The target is a DUF2283 domain-containing protein from Gemmatimonadota.

Target sequence: MTGAPAPVDYRWDEDTDILSAQMGEARAGRSQSVDVEGRDGSWLIIDVADERIRGVEVAVWPTVRKRADLKPPDPVPSARVKVGREEAVSPLSAVEVDLPVLAESDPAERTIHFRLGRGREVRTVRIAREILLDIDTRDRLAGVWLLNVPPFPDAP

Starting binder sequence: SRRDRYKNLSPEERQRLMQEYRSVVRRARRERGPQNYTPEERQRLRDLAEMLWGPDFRDDHRQ

All structures and binding outcomes here are predictions from modeled complexes, not measurements.

Problem: Is the R26E, R46A mutant predicted to strengthen or weaken binding to the target?

Solution: Predicted to weaken it greatly, with no reliable pose, so the starting design remains the current lead. In the binder's first helix, Arg26 forms salt bridges with target Asp35 and Glu37, so a glutamate there probably meets repulsion. Binder Arg46, in the second helix, only grazes target Asp15, though its loss may contribute.

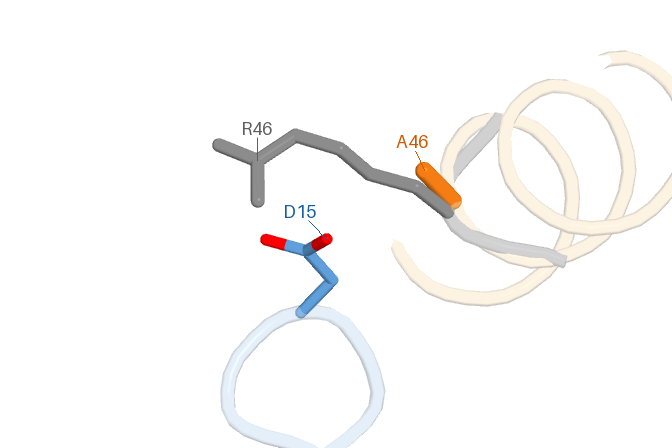
R46A near target Asp15, with the mutant laid onto the earlier pose, the old side chain gray, the new one orange and target residues blue. Here and below, any dashes link polar atoms that lie close in one sampled model; the description keeps to bonds found in a majority of the models.

Problem: With R22Y and F57P in the binder, would the modeled complex be more or less stable?

Solution: Much less stable. Binder Tyr22 still lies against target Trp43, but trades arginine's salt bridge with target Glu37 for a hydrogen bond. In the binder's tail, Pro57 loses phenylalanine's contact with target Thr16, and Asp56 comes near the like-charged target Asp17. Lost charge pairing and a distorted tail are both plausible causes.

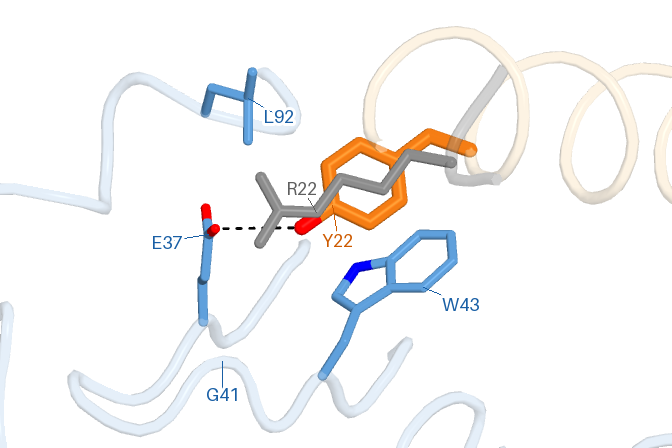
R22Y with target Glu37, Gly41, Trp43 and Leu92.

Problem: Is predicted binding better after R58K and H61W, or not?

Solution: Better, yes, and this mutant becomes the current lead. Binder Lys58 keeps arginine's hydrogen bond to the backbone of target Glu14 and adds a salt bridge with target Asp17. Binder His61 only brushes the surface, whereas its tryptophan replacement packs against target Asp17 and Trp61, hydrogen-bonds to that aspartate and pairs backbones with target Val64. Together they seem to anchor the tail.

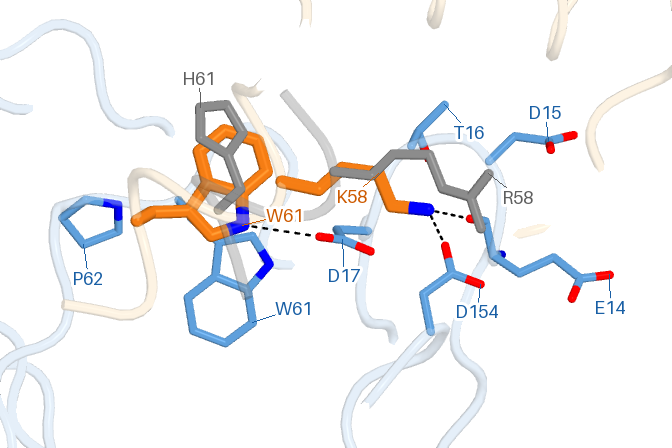
H61W and R58K with target Glu14, Asp17 and Trp61.

Problem: Are W61M and R62E predicted to strengthen or weaken binding?

Solution: Predicted to weaken it sharply. Binder Met61 still touches target Trp61 but loses the hydrogen bonds to target Asp17 and Val64. Binder Glu62 gives up arginine's salt bridge with target Glu109 and its packing against target Phe152. Removing the ring and reversing the charge could each loosen the tail.

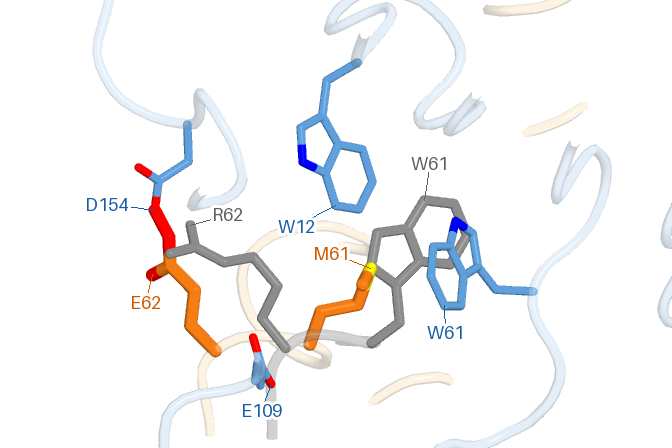
W61M and R62E with target Trp12, Trp61, Glu109 and Asp154, the old binder laid onto the new pose.

Problem: If R22K and D59G went into the binder, would the predicted complex be more or less stable?

Solution: More stable, so both changes join the current lead. Binder Lys22 meets target Glu37 and Trp43 just as arginine does. Binder Asp59 has no lasting contact, but Gly59 hydrogen-bonds through its backbone to target Asp17, and binder Gln63 now rests against target Arg65. Glycine may help by letting the tail bend and by removing a negative charge near an acidic patch.

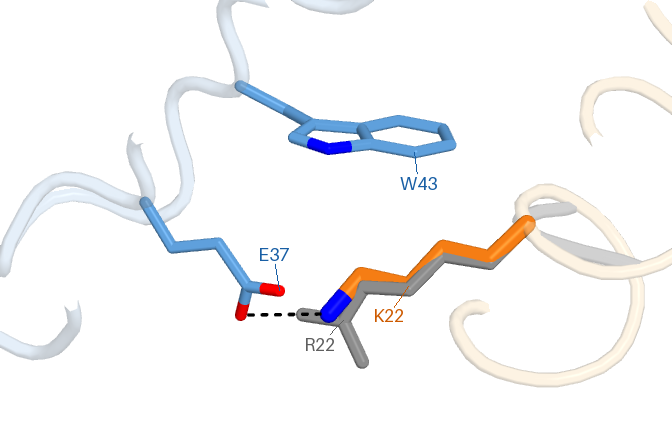
R22K with target Glu37 and Trp43.

Problem: Do M18V and F57G improve predicted binding, or not?

Solution: They do not; it is far worse. Binder Val18 loses methionine's faint contact with target Val60, and binder Gly57 has no side chain to cover target Thr16. The bond from binder Gly59 to target Asp17 also disappears. Both mutants lacking Phe57 fare badly, suggesting that its ring supports the tail, though neither tests it alone.

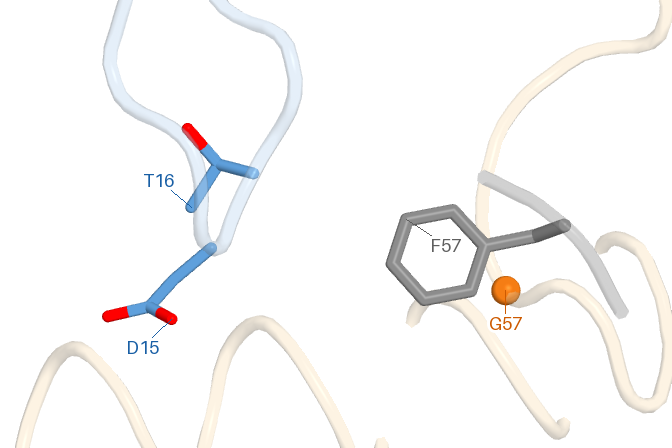
F57G with target Asp15 and Thr16.

Problem: Is the Q35H, Q63D mutant predicted to bind more strongly or more weakly?

Solution: Neither; predicted binding stays about the same, and the current lead stands. In the loop between the binder's helices, His35 keeps glutamine's packing against target Arg11 and Ser20, losing its hydrogen bonds but making a backbone one to target Glu57. Binder Asp63 trades contact with target Arg65 for Thr63 and still pairs backbones with target Val64. The retained contacts apparently suffice.

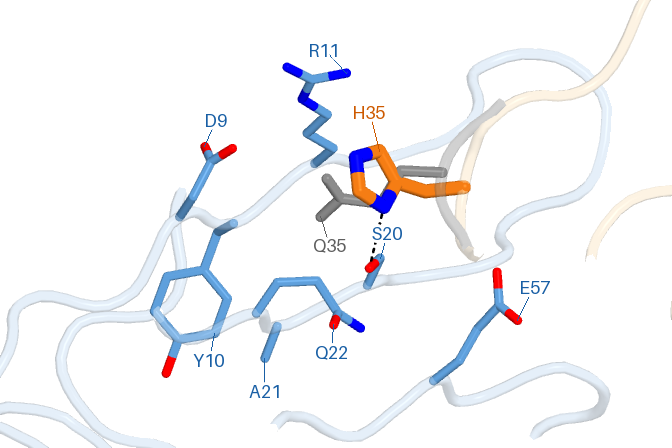
Q35H with target Asp9, Arg11, Ser20, Gln22 and Glu57.

Problem: Would R29L and R32N make the modeled complex more or less stable?

Solution: Less stable. Binder Arg29, in the first helix, lies against target Ile45 and forms salt bridges with target Asp47 and Glu57. Leucine keeps only the hydrophobic contact. Binder Asn32 loses just a glancing touch on target Ala28, so the missing charge at 29 is the likelier cause.

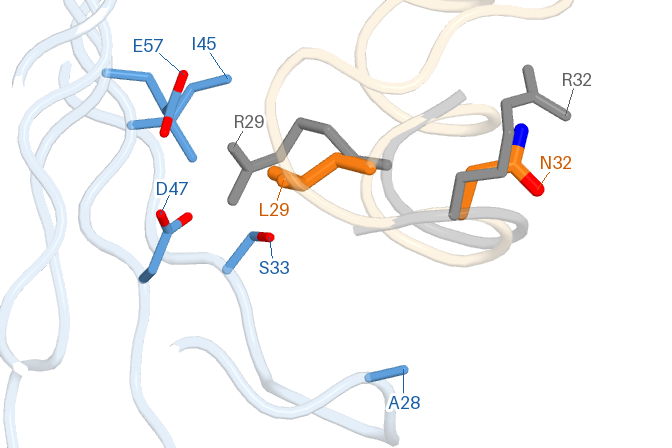
R29L and R32N with target Ala28, Ile45, Asp47 and Glu57.

Problem: Is binding expected to be better after R26I and K58R, or not?

Solution: Not better; essentially unchanged, and neither change is kept. Binder Ile26 stays against target Trp43 without the salt bridges to target Asp35 and Glu37. Binder Arg58 retains the salt bridge to target Asp17 and also reaches the backbone of target Pro153. Unless that offsets a loss, position 26 seems to tolerate a neutral side chain, in contrast to the earlier glutamate.

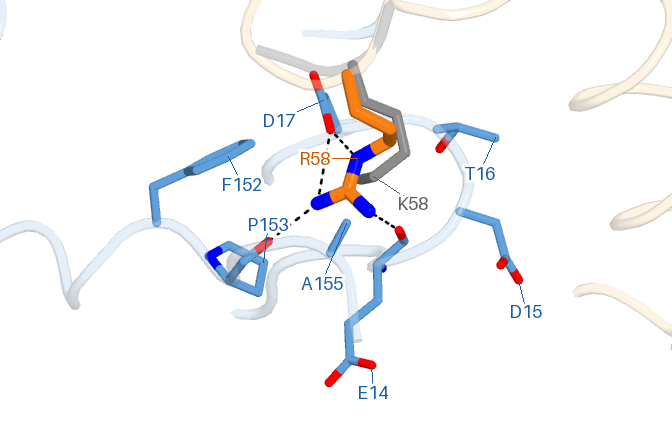
K58R with target Glu14, Asp15, Asp17 and Pro153.

Problem: Are R2Y and W53G predicted to strengthen or weaken binding?

Solution: Predicted to weaken it severely. Binder Tyr2 loses only arginine's marginal contact with target Trp61. Binder Trp53, in the second helix, covers target Val60, which glycine cannot do. Removing a large hydrophobic group and putting a flexible residue in a helix probably explains much of the drop.

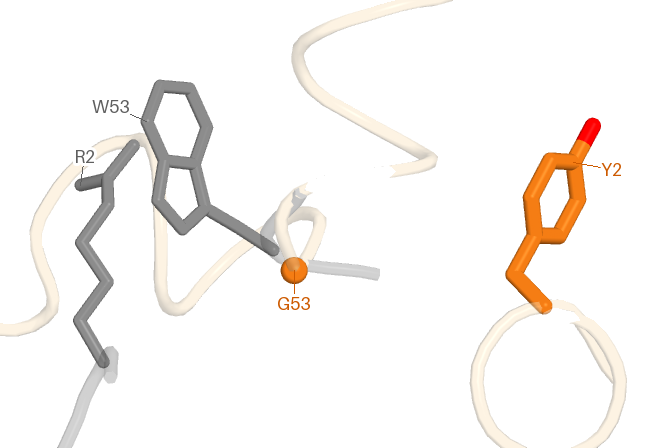
R2Y and W53G, with the old binder laid onto the new pose and no target residue near enough to draw.

Problem: With G33M and K58Y, would the predicted complex be more or less stable?

Solution: Less stable. Binder Met33 gains contact with target Arg27, but neighboring Pro34 slips off target Gln22 and Ala26. Binder Tyr58 rests against target Thr16 and Asp17 without lysine's salt bridge or its bond to the backbone of target Glu14. The added packing seems a poor exchange for charge pairing and the original loop placement.

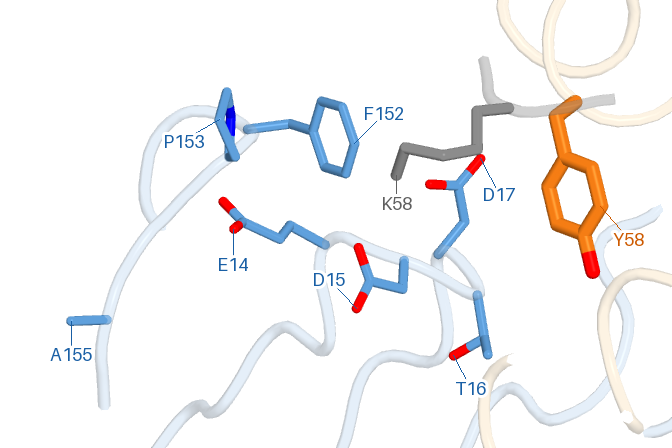
K58Y with target Glu14, Thr16 and Asp17.

Problem: Is predicted binding better after R29Y and K58S, or not?

Solution: No, it is worse. Binder Tyr29 hydrogen-bonds to target Asp47 and the backbone of Gln32, and binder Ser58 hydrogen-bonds to target Asp17, but the salt bridges at both positions are gone. Neutral hydrogen bonds appear not to replace positive charge against these acids, although the changes cannot be separated.

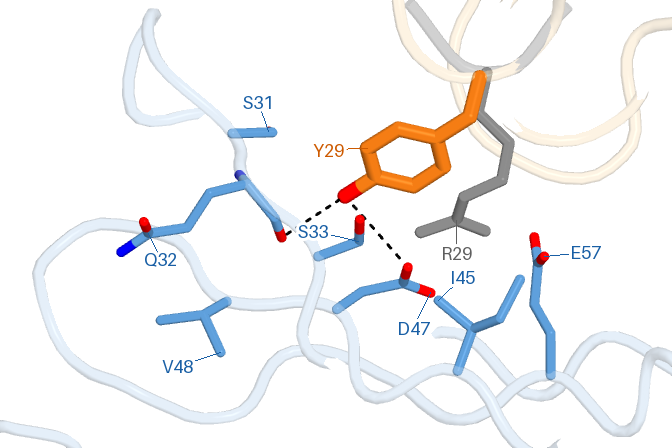
R29Y with target Gln32, Ser33, Asp47 and Glu57.

Problem: Is the R32W, P34L mutant predicted to strengthen or weaken binding?

Solution: Predicted to weaken it by a wide margin. Binder Trp32 finds packing that arginine lacks, against target Ala26, Ser31, Ala49 and Arg54. Binder Leu34, however, loses proline's seat on target Gln22 and Ala26, and binder Tyr37 leaves target Ile18. The bulky ring or the loss of proline's rigidity may displace the connecting loop.

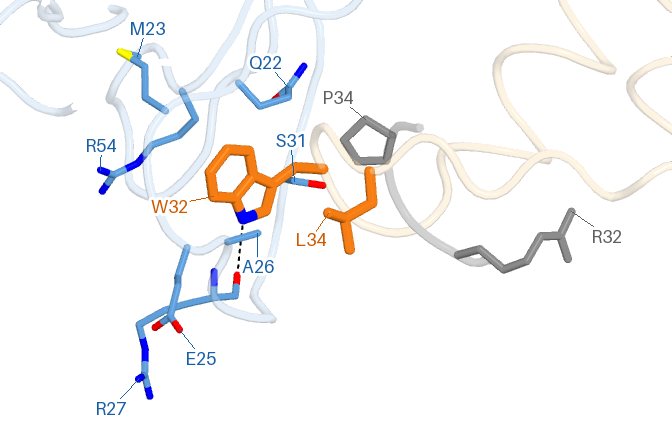
R32W and P34L with target Gln22, Ala26, Ser31 and Arg54, the old binder laid onto the new pose.

Problem: If R30Y and P34R went into the binder, would the modeled complex be more or less stable?

Solution: Less stable. Binder Tyr30 loses arginine's light touch on target Ala28 and Gly29. Binder Arg34 leaves target Ala26 but gains a hydrogen bond to target Gln22 and a salt bridge with Asp47, while binder Arg26 loses target Glu37. The new contacts do not explain the decline; proline may matter for the loop's shape.

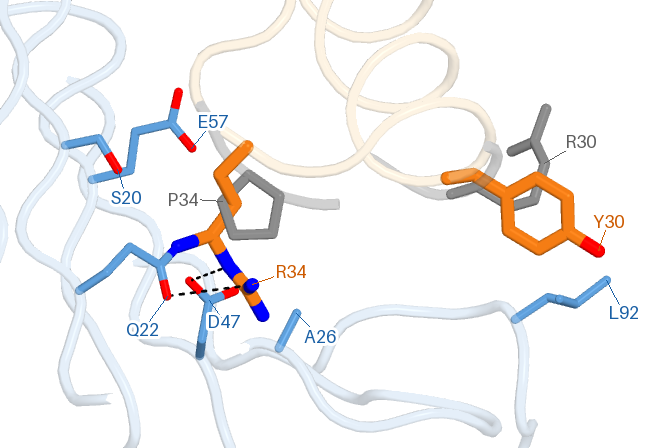
P34R and R30Y with target Gln22, Ala26 and Asp47.

Problem: Do K22R and K58R improve predicted binding, or not?

Solution: It is about unchanged, so the current lead keeps its lysines. Binder Arg22 meets target Glu37 and Trp43 as before, and binder Arg58 holds target Asp17 while adding contacts with Asp15 and Pro153. Either positive residue seems to serve. Because this mutant restores both original arginines, the earlier gains most likely come from H61W and D59G.

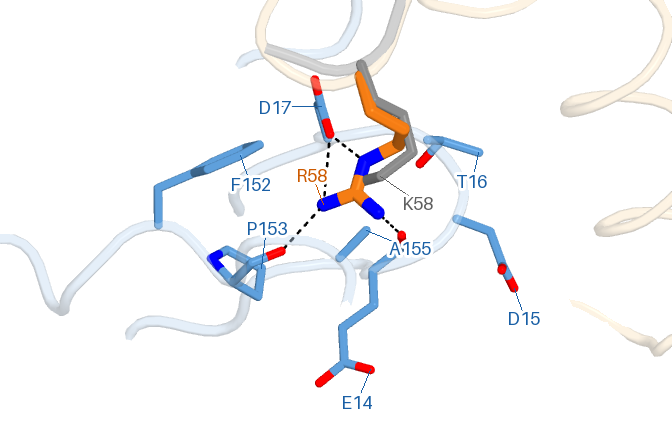
K58R with target Glu14, Asp15, Asp17 and Pro153.

Problem: Are R29G and R62F predicted to strengthen or weaken binding?

Solution: Predicted to weaken it greatly. Binder Gly29 loses its hold on target Ile45, Asp47 and Glu57, and may destabilize the helix. Binder Phe62 packs against target Trp61, Val64 and Ile112, among others, but forfeits arginine's salt bridges with target Glu109 and Asp154. Again, new packing seems unable to make up for lost charge.

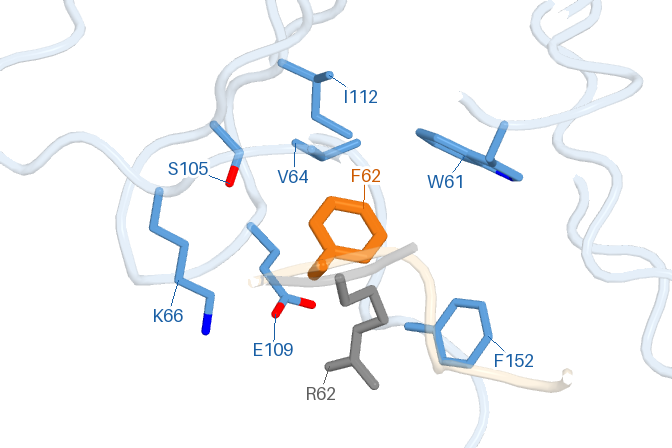
R62F with target Trp61, Val64, Glu109 and Ile112.

Problem: Would V25I and R30L make the predicted complex more or less stable?

Solution: About equally stable, and the current lead is retained. Binder Ile25 keeps valine's contact with target Trp43 and reaches target Ile18, which binder Tyr37 leaves. Binder Leu30 replaces a barely engaged arginine and pairs backbones with target Gly29. A slightly larger hydrophobic side chain apparently fits at 25 without a net gain.

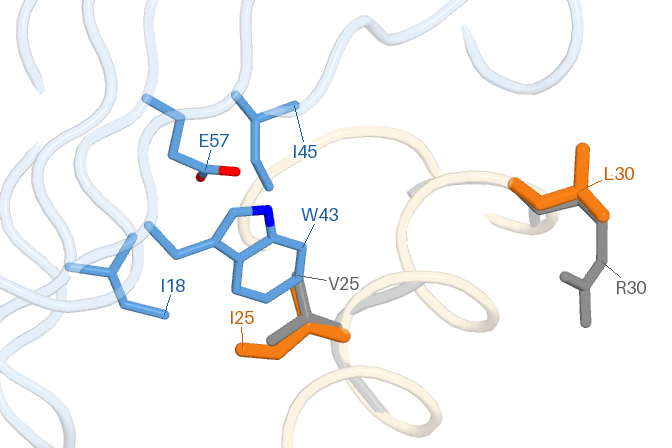
V25I and R30L with target Ile18 and Trp43.

Problem: Is predicted binding better after R2Y and W61K, or not?

Solution: No, it is worse. Binder Tyr2 again has no lasting contact. Binder Lys61 still meets target Trp61 and the backbone of Val64, but loses tryptophan's packing against target Trp12, Val64 and Phe152 and its hydrogen bond to Asp17. Neighboring binder Gly59 and Arg62 lose their bonds to target Asp17 and Glu109, respectively, suggesting that the ring organizes the tail.

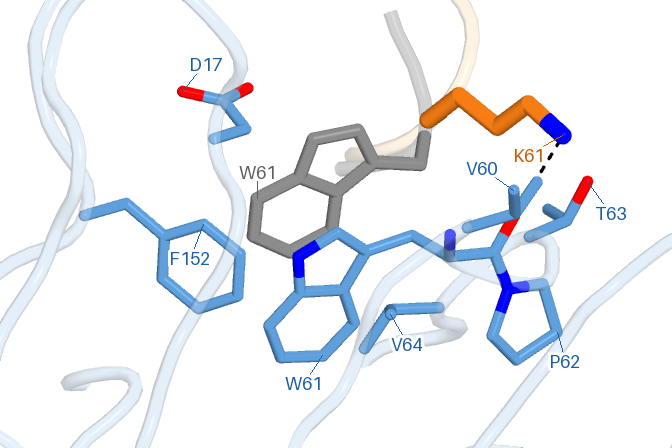
W61K with target Asp17, Trp61, Val64 and Phe152.

The best design overall carries R22K, R58K, D59G and H61W. It is predicted to bind far better than the starting design, with a confidently modeled interface.

Final binder sequence: SRRDRYKNLSPEERQRLMQEYKSVVRRARRERGPQNYTPEERQRLRDLAEMLWGPDFKGDWRQ

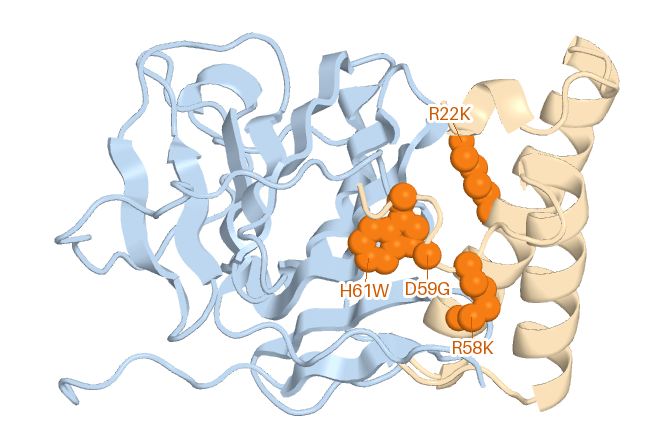
The final complex, with the target pale blue, the binder pale orange and side chains that differ from the start as orange spheres.

The predictions favor a binder that meets this target's acidic residues with positive charge: arginine at 29 for target Asp47 and Glu57, lysine or arginine at 22 for target Glu37 and at 58 for target Asp17, and arginine at 62 for target Glu109 and Asp154. Binder Arg42 and Arg46 also pair with target Asp13 and Asp15.

They also favor hydrophobic side chains in the binder at Trp53, over target Val60, at Phe57, over target Thr16, and at 25, where valine or isoleucine meets target Trp43. Binder Pro34 appears to shape the connecting loop. The clearest gains are in the tail, with glycine at 59 beside target Asp17 and tryptophan at 61 among the target's aromatic residues.

Binder positions 26, 30, 35 and 63 look more forgiving. The models argue against acids at 26 or 62, neutral residues at 29 or 58, glycine at 53 or 57, proline at 57, and replacing Pro34 or Trp61. Since every mutant pairs two changes, these preferences for single positions remain inferences.